Researcher: How does a nanobody grip a surface where greasy helical side chains lie beside charged groups and a strand's polar backbone? It has to cover the nonpolar parts without leaving buried polar groups short of partners. That is the problem at this site on a DUF2794 domain-containing protein from Alphaproteobacteria.

The target sequence, possibly a single domain of the protein, is: MAENTHRITPPEPRIAFHKTELQPILDVYGRLVMAGKARDYAIGMHKDVAIFAIFRRHAENPTWRIEKQPHLANMQGQYVVYGQAGQVLRRGRELAQVLRVFDRSRFRVIE

The starting nanobody is: EVQLVESGGGLVQPGGSLRLSCTTSTSVSSFLMVGWYRQAPGKQRELVASILMNGMTIYADSMKGRFTISRDNARNTVFLEMNNLTTEDTAVYYCNAHRLARSGGTERYWGQGTQVTVSS

Here is the predicted structure of the unmutated complex.
């Protein structure tokens, strides 16, 4: 085991959402599902970013992406929500504030 | 190694009630969500109800007011209480759970299903 320490460097760390971040994200997702605006999600963990993608229908592209980008934490902020066209809907340092973008886009029930 | 075991299905008359149980082999609170889907013959599998990690519950519109999902963390069990059943509720009901994968995606697990038959 230890004999191979000079062979390969340890695997690079990946950026993931912590459970305390996932709880408010899932709250948003659940509200979107009940409003008929989301049907599924996907989570990605990558070298530089964690992604929570939200899909409205059987669409090929996500309607929203919620991302954590730690390299921007001391700049514009590490949390961002992208819209379907890839546009920034909101960025900031506080996840709860960034997620408020979904309060303004709340769907009303249609008969 | 994650196992979901459903129970509580059976034959019931219209207007009747059933309580389905899904017991998880690992802590039920560790999943992002646990819920119930159903599939009738010749139809696509559809969401019935889910409970999210934070405790929020989700119901398909067609289940309005008739079904209740709940979670008992101590028993690692999610329940689906089904009331006022009709023949349209006849289906195989599947427990489904999502867990965050170490590889960066989600792991999705399914139980083997439990038959619910509502016959007049």

Modeller: None of these binders has been made or assayed, so every structure and binding effect is a prediction. Numbering runs sequentially along each chain, with no antibody scheme. Every substitution is in the nanobody, and each variant is compared with the working design, the best one so far.

Researcher: What does Leu52Ile do? In CDR2, the leucine rests against target Leu26.

Modeller: It is expected to help, and it enters the working design. Ile52 still meets target Leu26, while binder Ile58 loses contact with target Met34. Branching closer to the backbone may fit this helical surface better, though the contacts show no obvious gain.

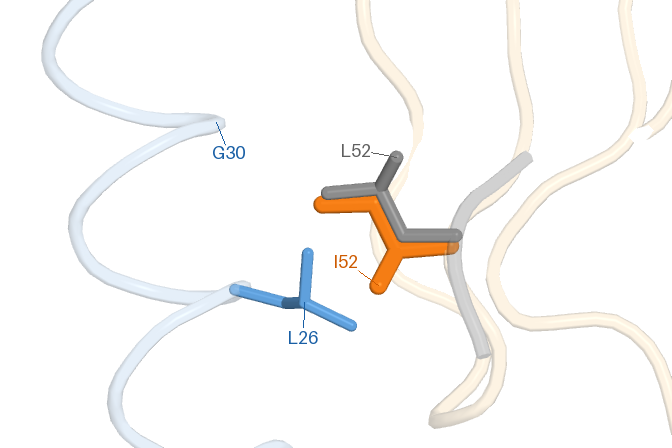
Leu52Ile near target Leu26 and Gly30, with the old side chain gray, the new one orange and target residues blue. Only one of the repeated predictions is pictured each time, with dashes for its possible hydrogen bonds; only those that persist from model to model count as bonds in the text.

Researcher: And Arg108Asn? This CDR3 arginine forms a salt bridge with target Asp40 and a hydrogen bond to the backbone of target Tyr41.

Modeller: That variant is predicted to bind far worse. It has no reliable placement on the target. Asparagine is neutral and much shorter, so it cannot supply the salt bridge and probably cannot reach the backbone.

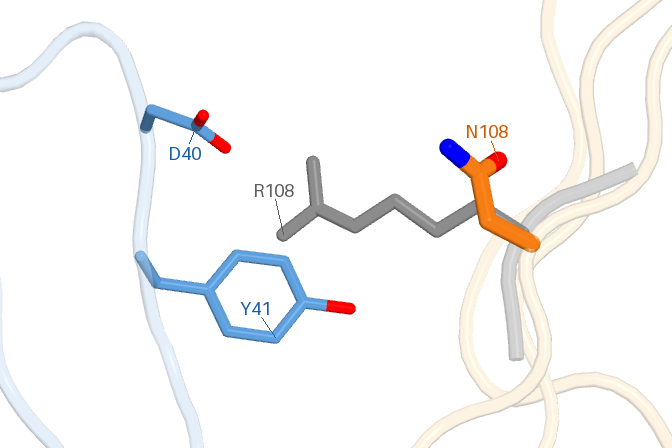
Arg108Asn overlaid on the earlier pose, with target Asp40 and Tyr41.

Researcher: Gly105, also in CDR3, only grazes target Ile43. How does Gly105His fare?

Modeller: It is computed to be strongly unfavorable. The binding arrangement becomes uncertain. Perhaps the loop needs glycine's flexibility or small size here.

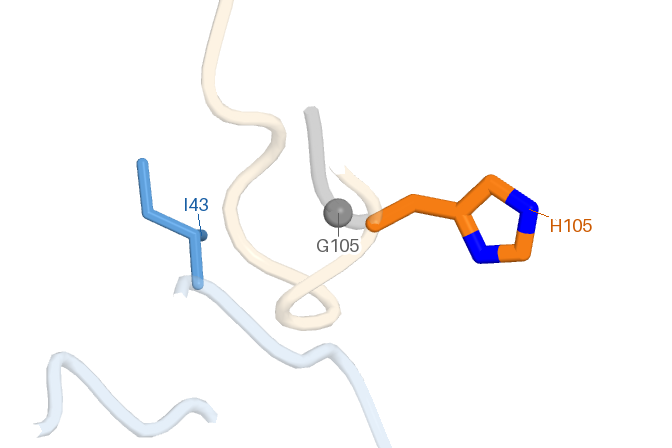
Gly105His superimposed on the earlier pose, beside target Ile43.

Researcher: What about Gly105Trp, at that same glancing contact with target Ile43?

Modeller: It is expected to hurt. Tryptophan merely brushes target Arg14 and Met45, the binder shifts, and its Thr106 comes away from target Tyr41 and Ile43. The large ring seems to disturb existing packing while adding little.

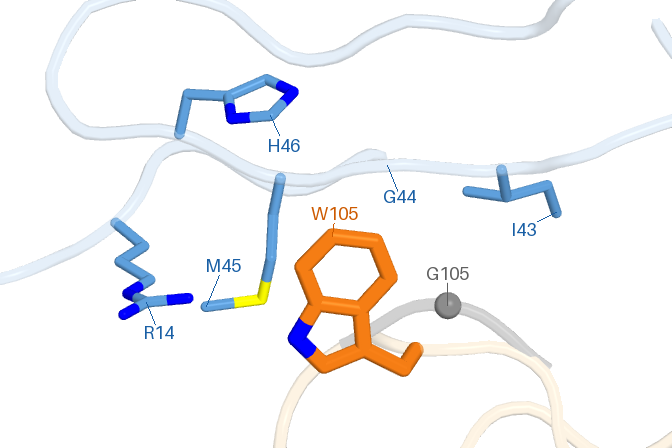
Gly105Trp among target Arg14, Ile43 and Met45.

Researcher: Take Met53Phe+Thr106Ile. Met53 in CDR2 lies against target Leu26, and Thr106 in CDR3 against target Tyr41 and Ile43.

Modeller: With both, the nanobody is predicted to bind much worse. Phe53 meets target Lys19 and Gln23 instead, and Ile106 keeps only target Ile43. Binder Ile58 gains target Tyr29, but binder Arg108 loses its salt bridge. That loss may matter, though I cannot divide the blame between the substitutions.

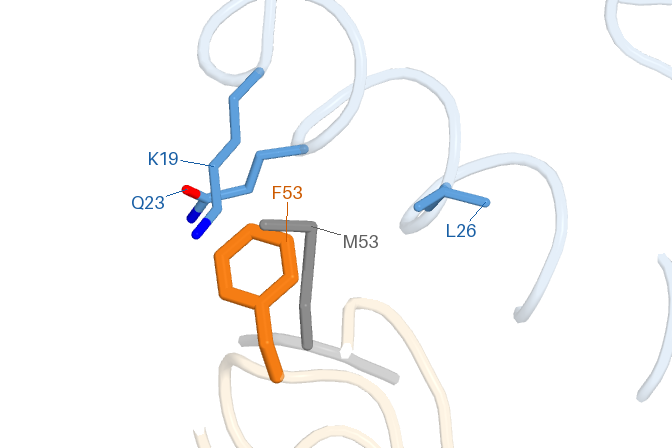
Met53Phe with target Lys19, Gln23 and Leu26.

Researcher: And Thr106Ile alone, starting from the same contacts with target Tyr41 and Ile43?

Modeller: This is computed to be unfavorable, though less so than the pair. Isoleucine keeps both contacts, while binder Met53 loses target Leu26. Replacing a hydroxyl with a larger nonpolar group may subtly alter the fit, but the local contacts do not explain the result.

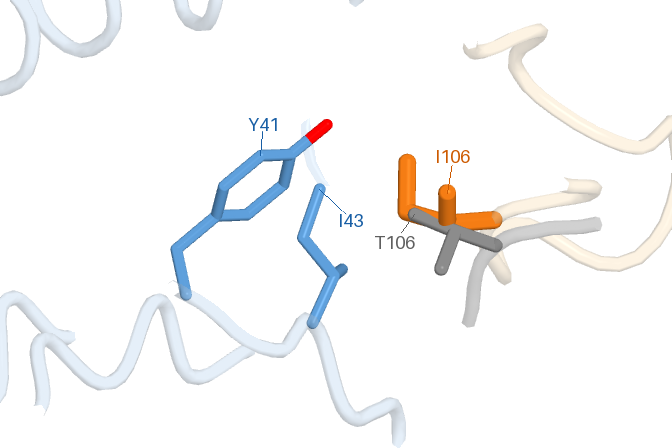
Thr106Ile against target Tyr41 and Ile43.

Researcher: What happens with His98Tyr+Gly104Phe in CDR3? His98 both hydrogen-bonds to target Tyr41 and packs against it, while Gly104 skims target Met45.

Modeller: The pair is expected to hurt badly. No dependable complex emerges. Tyrosine could spoil the hydrogen-bond geometry, or phenylalanine could crowd the loop, and the effects cannot be separated.

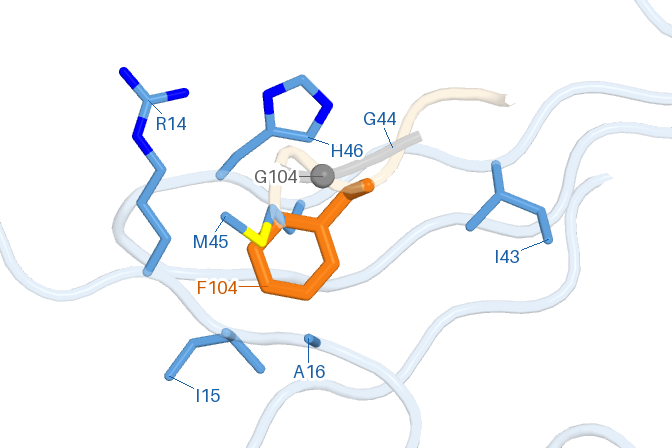
Gly104Phe overlaid on the earlier pose, near target Arg14, Ile43 and Met45.

Researcher: Consider Leu32His+Arg102Phe. Leu32 in CDR1 contacts target Leu26, and Arg102 in CDR3 just reaches target Met45.

Modeller: Predicted binding is far worse. The placement is too uncertain to read new contacts. A polar histidine may suit the target's leucine poorly, but the simultaneous loss of a charged loop residue could also be responsible.

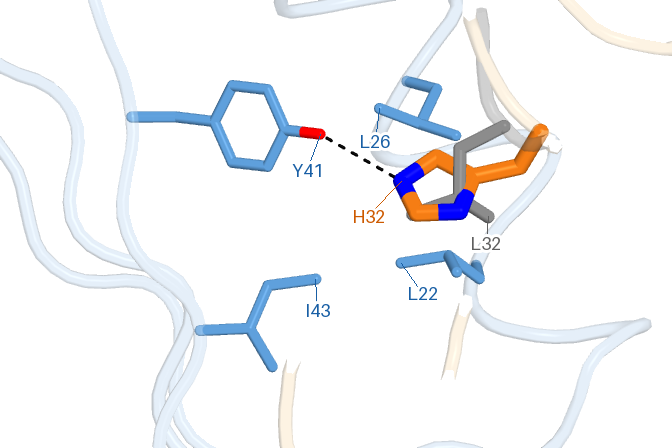
Leu32His with target Leu22, Leu26, Tyr41 and Ile43.

Researcher: How about Arg108Tyr, replacing the arginine that links to target Asp40 and the Tyr41 backbone?

Modeller: It is computed to be highly unfavorable. The nanobody finds no convincing position. Tyrosine is longer than asparagine and can donate a hydrogen bond, yet neither replaces arginine, which suggests that positive charge with long reach matters here.

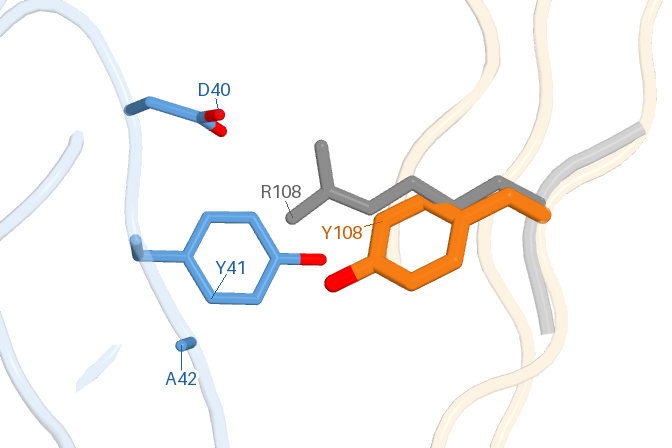
Arg108Tyr laid over the earlier pose, beside target Asp40, Tyr41 and Ala42.

Researcher: Ile58 in CDR2 sits over target Gly30 and Val33. What does Ile58Lys do?

Modeller: Lysine is expected to hurt greatly. Its contacts cannot be assigned with confidence. Glycine and valine offer a nonpolar stretch of helix, where a charged group would probably shed water without compensation.

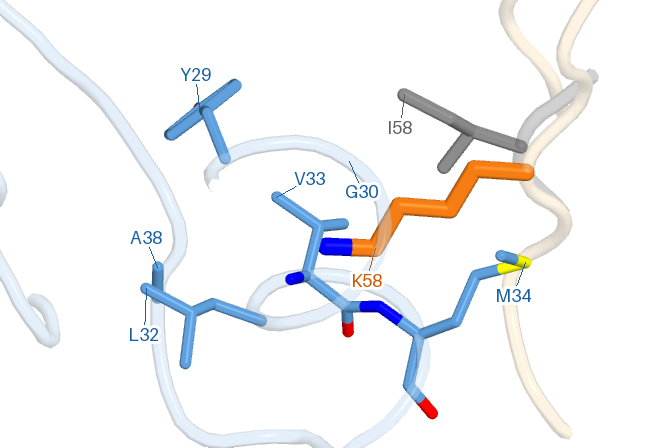
Ile58Lys superimposed on the earlier pose, near target Tyr29, Gly30 and Val33.

Researcher: What of His98Ala, at the histidine that packs and hydrogen-bonds with target Tyr41?

Modeller: That nanobody is predicted to bind much worse. There is no trustworthy bound arrangement. Alanine lacks both the ring and its polar nitrogens, so either missing interaction could contribute.

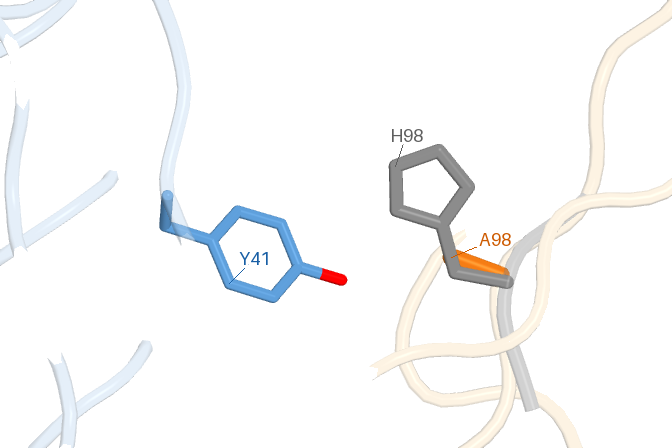
His98Ala overlaid on the earlier pose, with target Tyr41.

Researcher: And Met33Ile+Met53Phe? Met33 in CDR1 touches target Tyr29 and Tyr41, while Met53 touches target Leu26.

Modeller: Together they are computed to be favorable, and both join Ile52 in the working design. The binder shifts, with Ile33 against target Leu26 and Tyr41, and Phe53 against target Lys19. Binder Leu32 gains target Leu22, and framework Tyr37 now packs against target Asp40 and hydrogen-bonds to it. In exchange, binder Asn54 loses a hydrogen bond to target Asp27, and binder Met56 leaves target Gly30 and Arg31.

Replacing flexible methionines with stiffer side chains may seat the binder better, perhaps laying the phenyl ring along lysine's hydrocarbon stem. Neither substitution earns the credit alone, and Phe53 also appears in the unfavorable pair with Ile106.

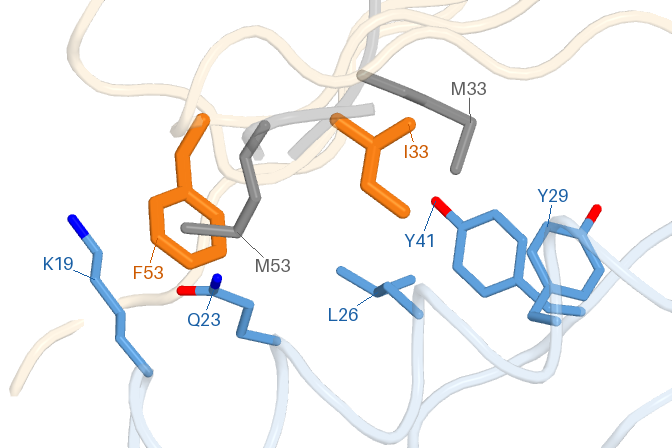
Met33Ile+Met53Phe with target Lys19, Gln23, Leu26, Tyr29 and Tyr41.

Researcher: His98 now packs against target Ile43 as well as Tyr41, keeping its hydrogen bond. What does His98Ala do in this setting?

Modeller: It is expected to hurt. Alanine makes only faint contact with target Tyr41, and the hydrogen bond is gone. The penalty is smaller than before, possibly because the rearranged interface offers more support elsewhere.

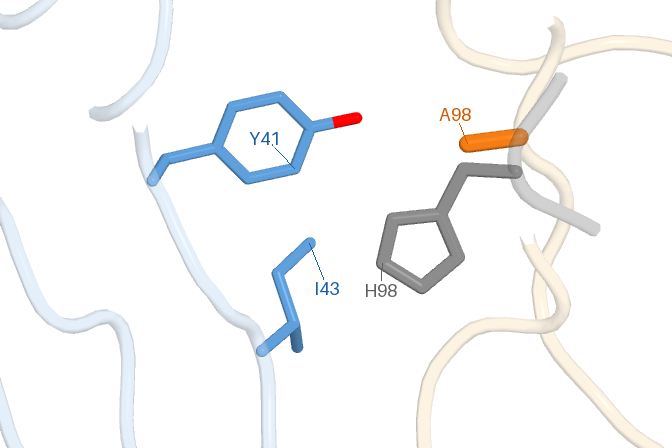
His98Ala beside target Tyr41 and Ile43.

Researcher: What about His98Ala+Gly105Trp? The histidine has those same contacts, and Gly105 now lightly touches target Met45.

Modeller: This variant is predicted to bind worse than the working design. Ala98 scarcely reaches target Tyr41, Trp105 only skims target Ile43, Gly44 and Met45, and binder Leu100 loses target Met45. Extra bulk along the loop apparently cannot replace the histidine's interactions.

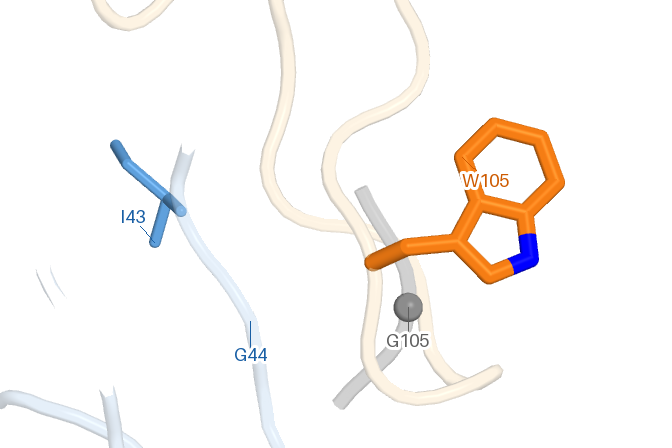
Gly105Trp near target Ile43 and Gly44, with the old binder laid onto the new pose.

Researcher: Take Ala101Asp+Thr106Ile in CDR3. Ala101 has no consistent target contact, and Thr106 rests on target Ile43.

Modeller: The combination is computed to be very unfavorable. No binding mode is clear enough to explain why. Thr106Ile alone is unfavorable in the earlier setting, and the new charge might disturb the loop, but aspartate's share is unknown.

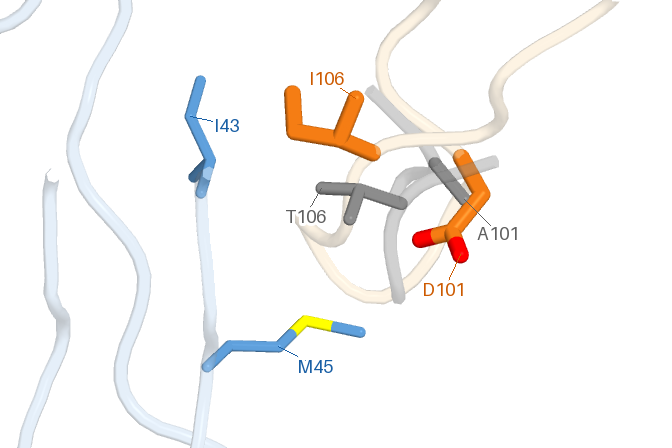
Ala101Asp+Thr106Ile with target Ile43 and Met45.

Researcher: Arg99 in CDR3 makes no lasting contact with the target. How does Arg99Lys compare?

Modeller: Predicted binding is about the same, and the working design keeps arginine. Lysine has no regular target partner either, so preserving the charge at this position plausibly changes little.

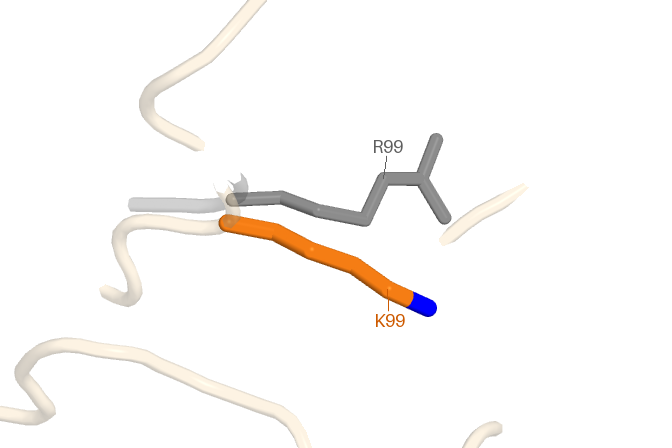
Arg99Lys, with no target residue close enough to be drawn.

Researcher: And Ile33Val+Phe53Leu? Ile33 lies against target Leu26 and Tyr41, and Phe53 against target Lys19.

Modeller: These are expected to hurt severely. The complex can no longer be modelled confidently. Both side chains stay nonpolar but shrink, suggesting that size and shape matter at one or both positions.

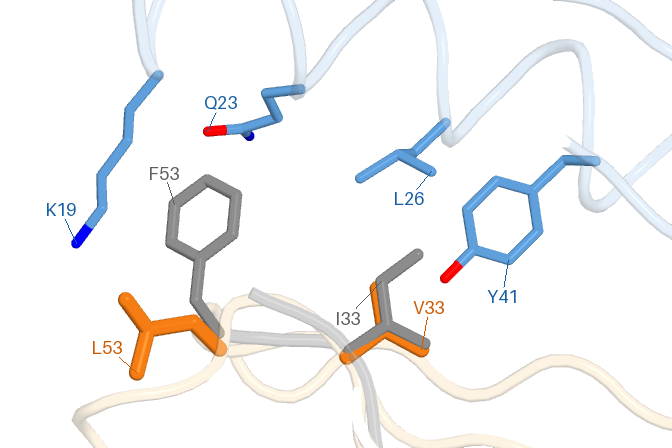
Ile33Val+Phe53Leu overlaid on the earlier pose, with target Lys19, Gln23, Leu26 and Tyr41.

Researcher: Which design comes out best overall?

Modeller: The one carrying Met33Ile+Leu52Ile+Met53Phe. It is predicted to bind far better than the start, with moderate confidence in the modelled interface.

Its sequence is: EVQLVESGGGLVQPGGSLRLSCTTSTSVSSFLIVGWYRQAPGKQRELVASIIFNGMTIYADSMKGRFTISRDNARNTVFLEMNNLTTEDTAVYYCNAHRLARSGGTERYWGQGTQVTVSS

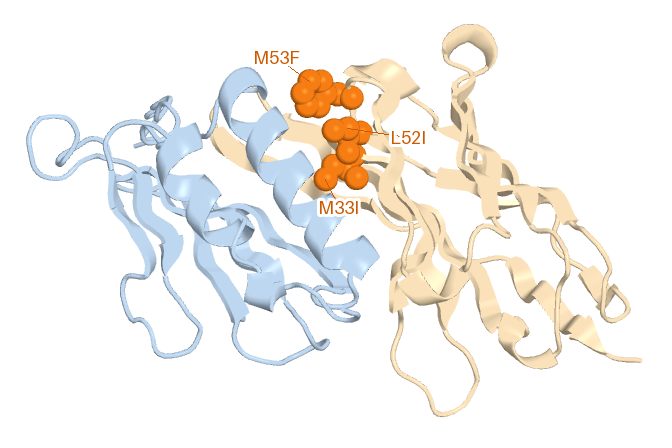
The whole final complex, with the target pale blue, the binder pale orange and the side chains from Met33Ile+Leu52Ile+Met53Phe as orange spheres.

Researcher: So what does this target want from a binder?

Modeller: Along the helical surface, the predictions favor closely fitting nonpolar side chains. Binder Leu32, Ile33, Ile52 and Met56 gather around target Leu26, binder Phe53 meets target Lys19, and binder Ile58 covers target Tyr29, Gly30 and Val33. Ile33 and Phe53 are supported as a pair.

Along the strand, they favor specific polar partners: a long, positive Arg108 for target Asp40 and the Tyr41 backbone, and a hydrogen-bonding His98 ring for target Tyr41. Framework Tyr37 also engages target Asp40, while binder Thr106 and Leu100 cover target Ile43 and Met45, respectively.

In the binder, the predictions argue against neutral replacements at 108, alanine at 98, lysine at 58, isoleucine at 106, and shrinking 33 and 53 together. They also favor keeping glycine over a bulky ring at 105, even though it hardly contacts the target.